Designing a minibinder against TsaB

A methionine, with its flexible, greasy side chain, sits on a helix at this site, amid small nonpolar residues and scattered charges. The target is TsaB from Planctomycetota, the dimerization subunit of the tRNA threonylcarbamoyltransferase complex. All structures and binding effects described here come from computation, not experiment.

Target sequence: MSTRHSDPNSVTIAIETSQRTGSVALRDADGSVLEQTFLCGSRERDELLPSIDRLLERAGGTPDDIGLVVVSVGPGSFTGLRIATSTAKALAMGVGCGLIALPSAWGMAEHWYRQSSDPGPVLVASAAKGTDCWLTRLERQGKEWVESGSTGLHEVVAPDAQVRELCADAILLADDFIQEKFIESCKDRLRGTAPPIPSAAACLIAAARFERLGQLVSPEQISPLYPREPEAVSLWRARKA

Starting binder, 76 residues: MKIKKGSKLKAKNYLKSVIVLILEDDGNRYVVGNVKDEGKRYRFYVISEDGDIDEVIIENADSVEEALEKLLEELR

Computed backbone of the complex, before any changes:
Amino acid sequence: MSTRHSDPNSVTIAIETSQRTGSVALRDADGSVLEQTFLCGSRERDELLPSIDRLLERAGGTPDDIGLVVVSVGPGSFTGLRIATSTAKALAMGVGCGLIALPSAWGMAEHWYRQSSDPGPVLVASAAKGTDCWLTRLERQGKEWVESGSTGLHEVVAPDAQVRELCADAILLADDFIQEKFIESCKDRLRGTAPPIPSAAACLIAAARFERLGQLVSPEQISPLYPREPEAVSLWRARKA
Amino acid sequence: MKIKKGSKLKAKNYLKSVIVLILEDDGNRYVVGNVKDEGKRYRFYVISEDGDIDEVIIENADSVEEALEKLLEELR
């Protein structure tokens, strides 16, 4: 692992607004974590920026102390994700911090582990159009989550062998929007189900692998993870990088 | 990216040393970040809800508050 010599006042901010309840977290230079939650996409607009201000003030810092922003990029709420990614772009361009685009599954898996001590396999499901789900299968290696299956859109109402293999021995993290037939069809392969719980503090922890591997993105590269025709989107993004 | 002229814009929350705003215009949201430039010149990044980034330069302002007023007029 690299030896880090960072600004002693450098802090990391995580933004998790992919669900109805949003949060931000700040990890200071000492490793202490502050978190604040709020409701997303309601008449309580502007909660994200004031929450970041409040965490910086509580940590005795200013925006210039932000060295890294971790953004949960989804899949999830369209409005919440656009606000989060746009805010992260503005921060990066304004203060010159690094950016990590964290798929929401990593933060949710980390939160599950912190509540359950279950190292996986974990299958995180996000409902997509019609009969599809965005599926991410993760297993813990040491303190990090690693993909152990084909991440992406899958037809889940009539699950094929690939979907059933993704379910093998996994806890399915699924909310109320997940197709009931998916759960019923794969119940015999799953270890159980539980709700996904978003947490910016969990995102800070889950992002450590991305930070260690140098998987930063530029402000132009960061965008919501939108569950649609993945090959065309991947090729387009590769050309822009 | 274009913001329609004549639309009602509302400036919201900012961070004190870096201005980051959420602007609303007829149900659309934009995030504006400020990168301090040199002298009386201010560089703003206007980020649309679809993720497009537009750069707006305000050439002659004696303060960030004046530069922001000029930016908001430019965006109307």
């Amino acid at each position: 692992m690299s030896t880090r010599h960072s600004d002693p006042n450098s802090v990391t901010i995580a933004i998790e607004t992919s669900q109805r309840t949003g949060s931000v977290a700040l990890r200071d230079a000492d490793g202490s974590v502050l978190e604040q939650t709020f409701l997303c996409g309601s008449r309580e607009r502007d909660e994200l920026l004031p929450s970041i201000d409040r965490l910086l003030e509580r940590a005795g810092g200013t925006p210039d102390d932000i060295g890294l922003v971790v953004v949960s990029v989804g899949p999830g709420s369209f409005t919440g994700l656009r606000i989060a990614t746009s805010t992260a772009k503005a921060l990066a361009m304004g203060v010159g911090c690094g950016l990590i685009a964290l798929p929401s599954a990593w933060g949710m898996a980390e939160h599950w582990y912190r509540q359950s001590s279950d190292p996986g396999p974990v299958l995180v499901a996000s409902a997509a159009k019609g009969t599809d789900c965005w599926l991410t299968r993760l297993e813990r290696q040491g303190k990090e989550w690693v993909e152990s299956g084909s991440t992406g859109l899958h037809e889940v109402v009539a699950p094929d062998a690939q979907v059933r293999e993704l379910c093998a021995d996994a806890i399915l993290l699924a909310d109320d929007f997940i197709q009931e037939k998916f759960i019923e069809s794969c119940k015999d392969r799953l270890r159980g189900t539980a709700p996904p719980i978003p947490s910016a503090a969990a995102c800070l922890i889950a992002a450590a692998r991305f930070e260690r591997l140098g998987q930063l993105v530029s402000p132009e590269q960061i965008s919501p993870l939108y569950p649609r025709e993945p090959e065309a989107v991947s090729l387009w993004r590769a050309r822009k990088a | 990216m274009k913001i329609k002229k004549g639309s009602k814009l509302k400036a919201k929350n900012y961070l004190k040393s870096v201005i980051v705003l959420i602007l609303e215009d007829d149900g659309n949201r934009y995030v504006v970040g400020n990168v301090k430039d040199e002298g009386k010149r201010y560089r703003f990044y206007v980020i649309s809800e679809d993720g497009d980034i537009d750069e707006v330069i305000i050439e002659n302002a004696d303060s960030v508050e004046e530069a922001l007023e000029k930016l908001l007029e430019e965006l109307r």

Substitutions are always in the binder. Each variant is compared with the baseline, the best design so far.

Problem: Binder Tyr45, in strand 4, rests against target Met93, and the backbone of Gly51, in strand 5, hydrogen-bonds to target Lys89. What do Y45E and G51D do?

Solution: The variant ranks lower and cannot be placed reliably on the target. Glutamate is probably a poor partner for methionine, and aspartate may crowd the backbone contact, but either could be responsible.

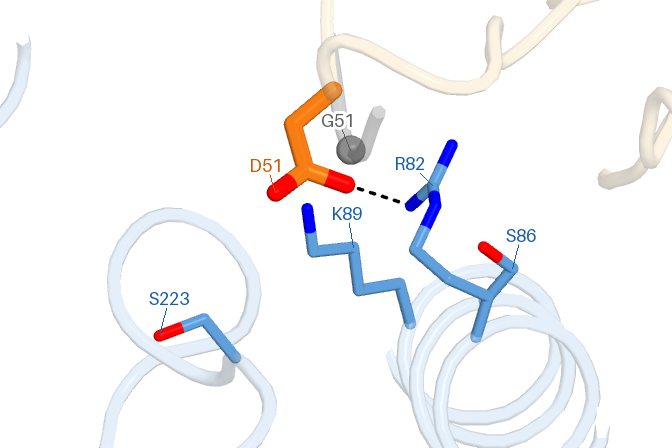
G51D near target Arg82, Ser86 and Lys89, with the old side chain gray, the new one orange and target residues blue. These views use one predicted model apiece and draw its polar contacts as dashes; the text goes by what most predictions agree on, which may be fewer bonds.

Problem: Binder loop residue Lys16 has no lasting contact, and loop residue Val35 grazes target Met93 and Gly94. What follows from K16R and V35R?

Solution: Predicted affinity increases, and this becomes the baseline. Arg16 forms a salt bridge with target Asp53, touches Pro63 and hydrogen-bonds to the Gly61 backbone, while Arg35 lies against Met93. Arginine's reach may help at either position.

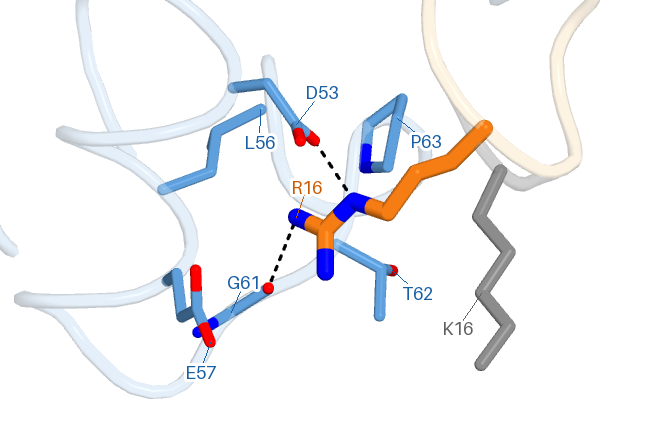
K16R near target Asp53, Gly61 and Pro63.

Problem: Binder Asn13, in strand 1, now only brushes target Asp46 and Leu49; Lys10 and Leu23, in strands 1 and 2, make no regular contact. How does K10S, N13P and L23T together fare?

Solution: The modelled interface improves greatly, and all three are carried into the new baseline. None holds a contact itself. Instead, binder Tyr14 settles onto target Leu49 and Pro50, and the Leu15 backbone hydrogen-bonds to target Asp53, while Arg16 loses its salt bridge and Val20 leaves Leu49. Proline may reshape this stretch, though its effect is not isolated.

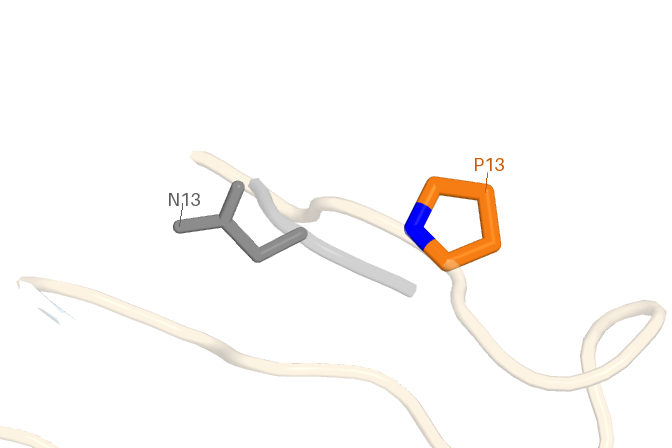
N13P, with the old binder laid onto the new pose and no target residue close enough to draw.

Problem: Binder Tyr14 covers target Leu49, Pro50 and Asp53, Arg35 now hydrogen-bonds to the Met93 backbone, and loop residue Glu49 skims target Arg82. What about Y14F, R35G and E49T?

Solution: They are predicted to weaken binding. Phe14 keeps the ring's contacts and Thr49 remains marginal, but Gly35 loses the hydrogen bond, a plausible cause.

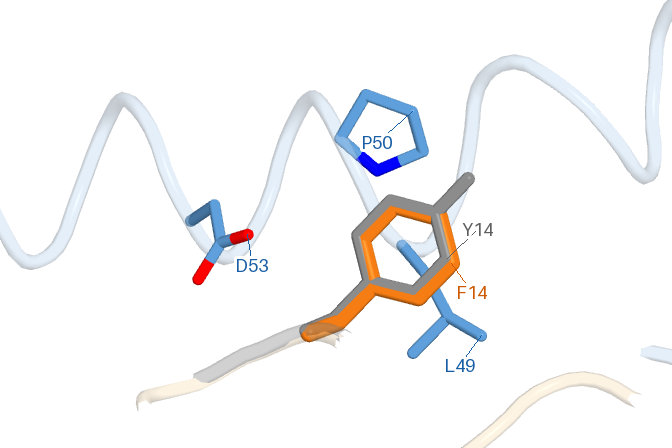
Y14F beside target Leu49, Pro50 and Asp53.

Problem: Binder Val31, in strand 3, meets target Ala90, and Ile53, in strand 5, meets Lys89 and Pro219. What is the effect of V31I and I53M?

Solution: Predicted affinity is essentially unchanged, so the baseline stays. Ile31 adds target Ser86 and Thr87, while Met53 moves to Met93 and Glu220. Both positions seem to tolerate another nonpolar side chain.

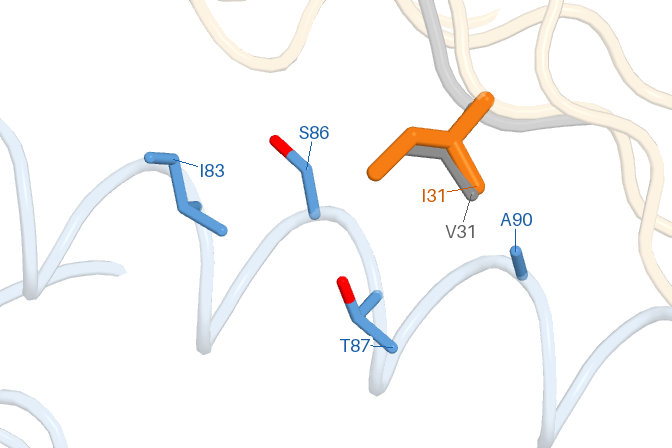
V31I beside target Ser86, Thr87 and Ala90.

Problem: Binder Ile47, in strand 4, sits on target Ser86, Lys89 and Ala90. Leu21, in strand 2, lightly touches Asp46 and Leu49, as loop residue Lys36 does Asp64 and Gly94. What happens with L21K, K36E and I47V?

Solution: The modelled interface deteriorates sharply, and the pose shifts. Val47 keeps only Ser86, Lys21 and Glu36 hold no contact, and binder Tyr14 slides to target Thr62 and Pro63. Reduced packing and the altered charges could each contribute.

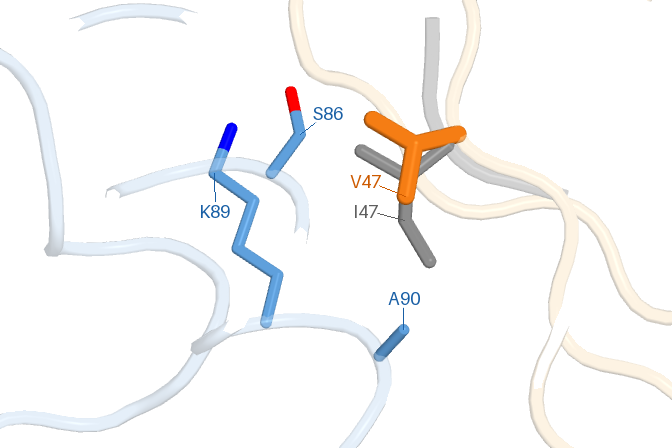
I47V beside target Ser86, Lys89 and Ala90.

Problem: Next to Tyr14 on its target patch, binder loop residue Leu15 contacts target Ile52 and Asp53. Val32, in strand 3, grazes Ala90. What do Y14F, L15I and V32M bring?

Solution: Predicted affinity decreases steeply. Ile15 and Met32 make no lasting contact, Phe14 moves to target Pro63, and Arg35 loses its hydrogen bond. Isoleucine branches close to the backbone, which may suit this loop poorly.

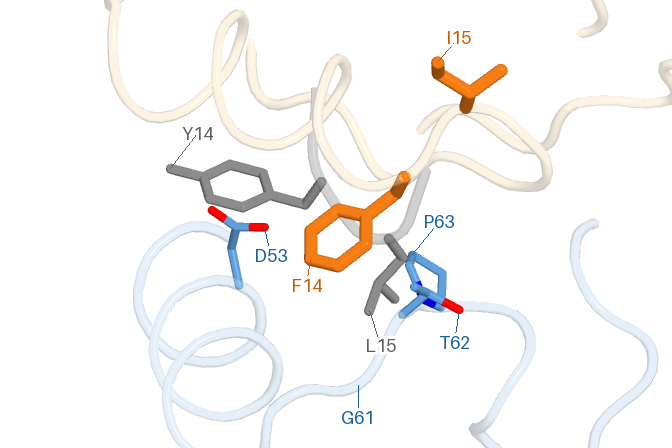
L15I and Y14F near target Asp53, Thr62 and Pro63, with the old binder laid onto the new pose.

Problem: Binder Arg35 and Tyr45 both engage target Met93, while Asn28, in strand 3, has no partner. How does the variant with N28Q, R35V and Y45H rank?

Solution: It ranks far lower. His45 still meets Met93, but Val35 and Gln28 hold no contact. The binder also loses its Leu15 hydrogen bond and the salt bridge from Arg29 to target Asp46. Valine cannot replace arginine's hydrogen bond, which may explain part of this.

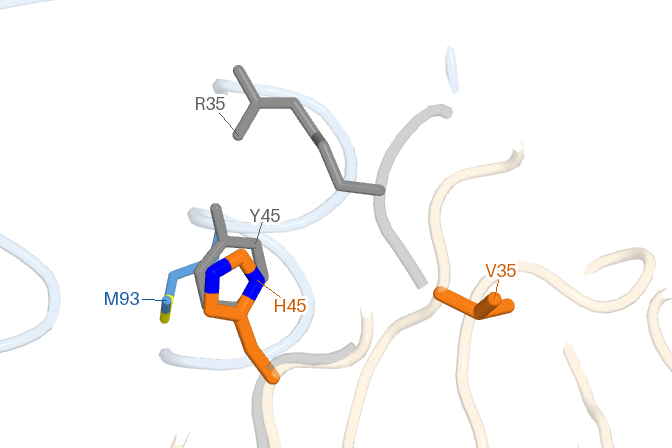
R35V and Y45H near target Met93, with the old binder laid onto the new pose.

Problem: Binder Tyr14 lies over target Leu49, Pro50 and Asp53, and Arg35 bonds to the Met93 backbone. What results from Y14R and R35L?

Solution: The pair is predicted to destabilize the complex severely, and no dependable binding position emerges. Losing the ring, the hydrogen-bond donor or both could account for it.

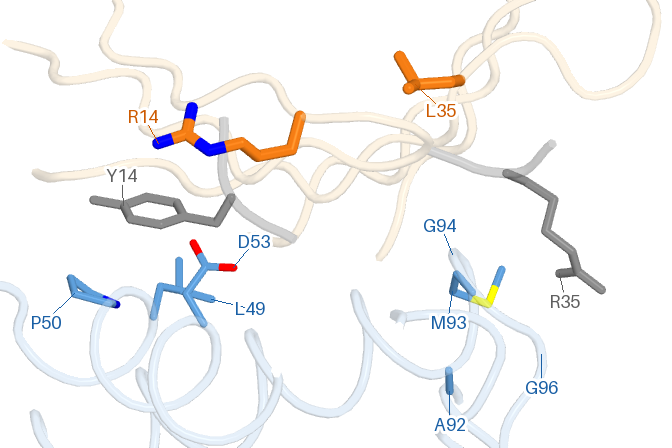
Y14R and R35L near target Leu49, Pro50, Asp53 and Met93, with the variant laid onto the earlier design's pose.

Problem: Binder Leu15 contacts target Ile52 and Asp53, Leu21 skims Asp46 and Leu49, and Arg35 bonds to Met93. What do L15V, L21F and R35Q do?

Solution: The modelled interface deteriorates markedly. Phe21 gains target Leu49, and Val15 keeps the backbone bond to Asp53 but trades Ile52 for Pro63. Gln35 only brushes Met93 and Gly94. The shorter side chains at 15 and 35 may both fall short of their partners.

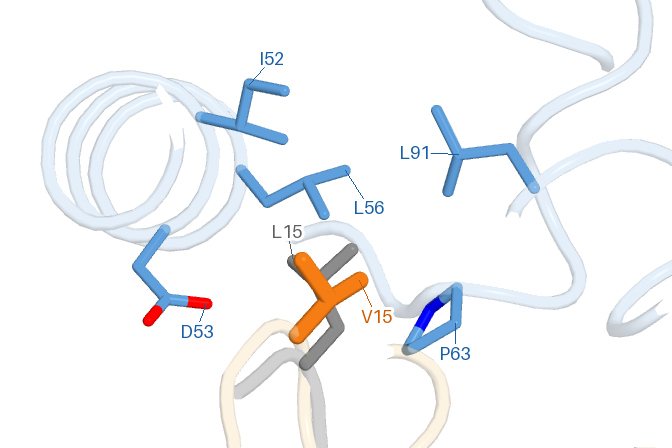
L15V near target Ile52, Asp53 and Pro63.

Problem: Binder Gly33, in strand 3, just reaches target Ala90 and Gly94; Val56, in strand 5, has no partner. What about G33A and V56I?

Solution: The ranking hardly moves, and neither is kept. Ala33 fits against target Ala90 and Met93, Ile56 stays uninvolved, and binder Ile53 exchanges Lys89 and Pro219 for Met93. A methyl group appears to fit without a net gain.

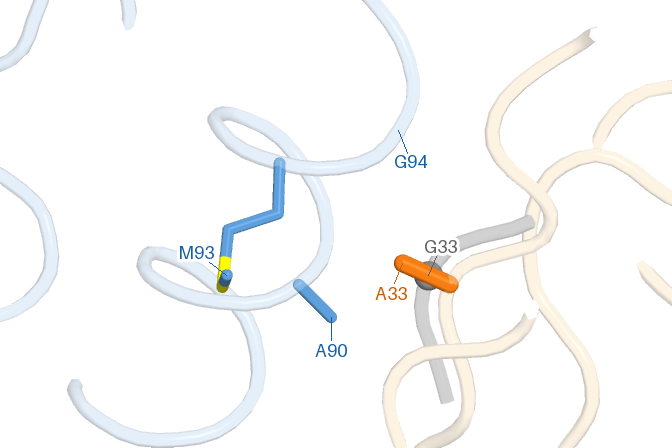
G33A beside target Ala90, Met93 and Gly94.

Problem: Binder Tyr14 covers target Leu49, Pro50 and Asp53, while Glu49 grazes Arg82. What follows from Y14E and E49W?

Solution: They are predicted to weaken binding greatly, and the binder adopts a different pose. Glu14 makes no lasting contact, and Trp49 merely skims target Thr79 and Ile83. A carboxylate probably suits neither the nonpolar patch nor Asp53, though tryptophan's bulk may also matter.

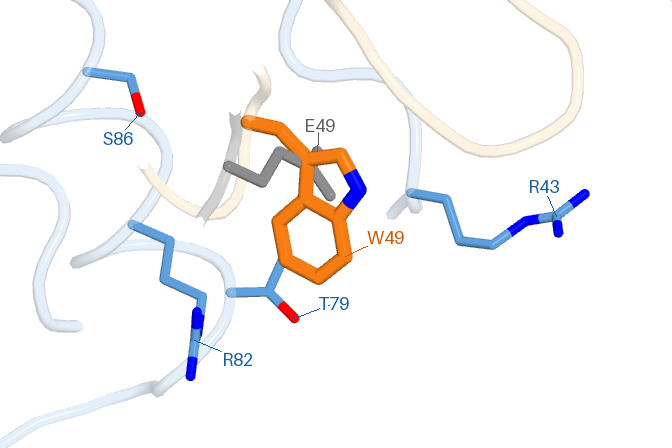
E49W near target Thr79, Arg82 and Ser86.

Problem: Binder Arg29, in strand 3, forms a salt bridge with target Asp46, and Tyr14 occupies its Leu49, Pro50 and Asp53 patch. How do Y14F and R29K fare?

Solution: Predicted affinity holds about level. Phe14 stays on Leu49 and Pro50, while Lys29 only brushes target Arg45 and Asp46. The hydroxyl and this salt bridge both seem dispensable, so Y14F alone is unlikely to explain the earlier losses.

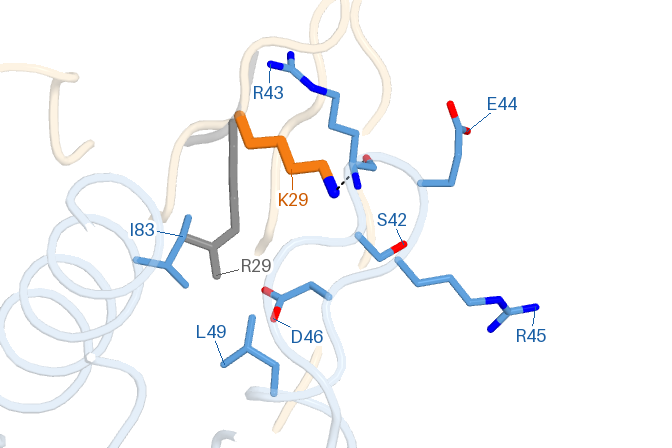
R29K near target Arg45 and Asp46.

Problem: Binder Ile19, in strand 2, nestles among target Leu49, Ala90 and Leu91, and Arg29 pairs with Asp46. What happens with I19F and R29E?

Solution: This variant ranks much lower. Phe19 loses those contacts, and binder Val18 takes them over, leaving target Pro63 and Gly94. Glu29 bridges to target Arg43 and Arg45 but lies near the like-charged Asp46. The ring may be too bulky, or repulsion may contribute.

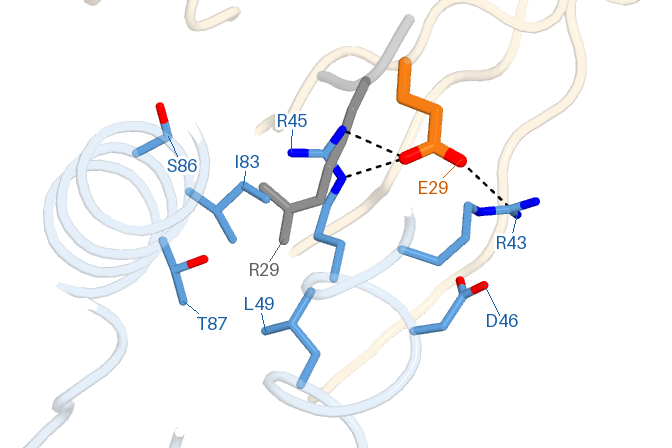
R29E near target Arg43, Arg45 and Asp46.

Problem: With binder Tyr14 on target Leu49, Pro50 and Asp53, and Arg29 paired with Asp46, what do Y14H and R29E do?

Solution: The modelled interface is about as good as before. His14 keeps Leu49 and Pro50, and Glu29 just grazes target Arg45. Since R29E is tolerated here, I19F is the likelier cause of the previous loss.

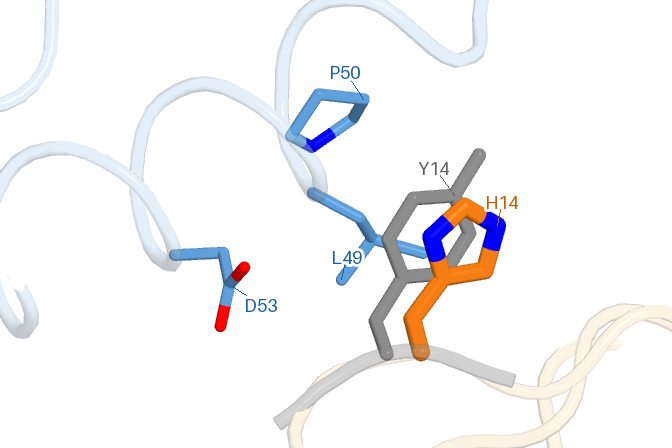
Y14H beside target Leu49, Pro50 and Asp53.

The best design overall carries K10S, N13P, K16R, L23T and V35R. It ranks far higher than the start, with a confidently predicted interface.

Final sequence: MKIKKGSKLSAKPYLRSVIVLITEDDGNRYVVGNRKDEGKRYRFYVISEDGDIDEVIIENADSVEEALEKLLEELR

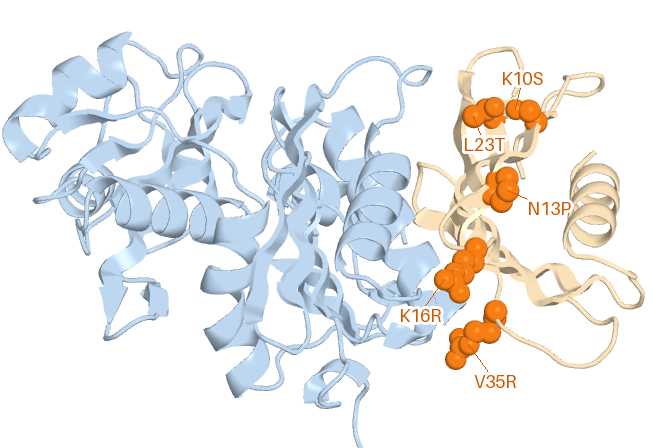
The final complex, with the target pale blue, the binder pale orange and side chains that differ from the start as orange spheres.

The predictions favor a ring at binder position 14 over target Leu49 and Pro50, leucine at 15 against Ile52 with its backbone bonded to Asp53, and arginine at 35 reaching the Met93 backbone. They favor isoleucines at 19 and 47 around target Ala90, with Tyr45 against Met93. Binder Arg16 and Val18 cover the area around target Pro63, and Asp50 pairs with Arg82. Positions 29, 31, 33 and 53 appear tolerant of the substitutions tried. The models argue against a charge at 14, isoleucine or valine at 15, a bulky ring at 19 and removing Arg35, although each was tested only alongside other substitutions.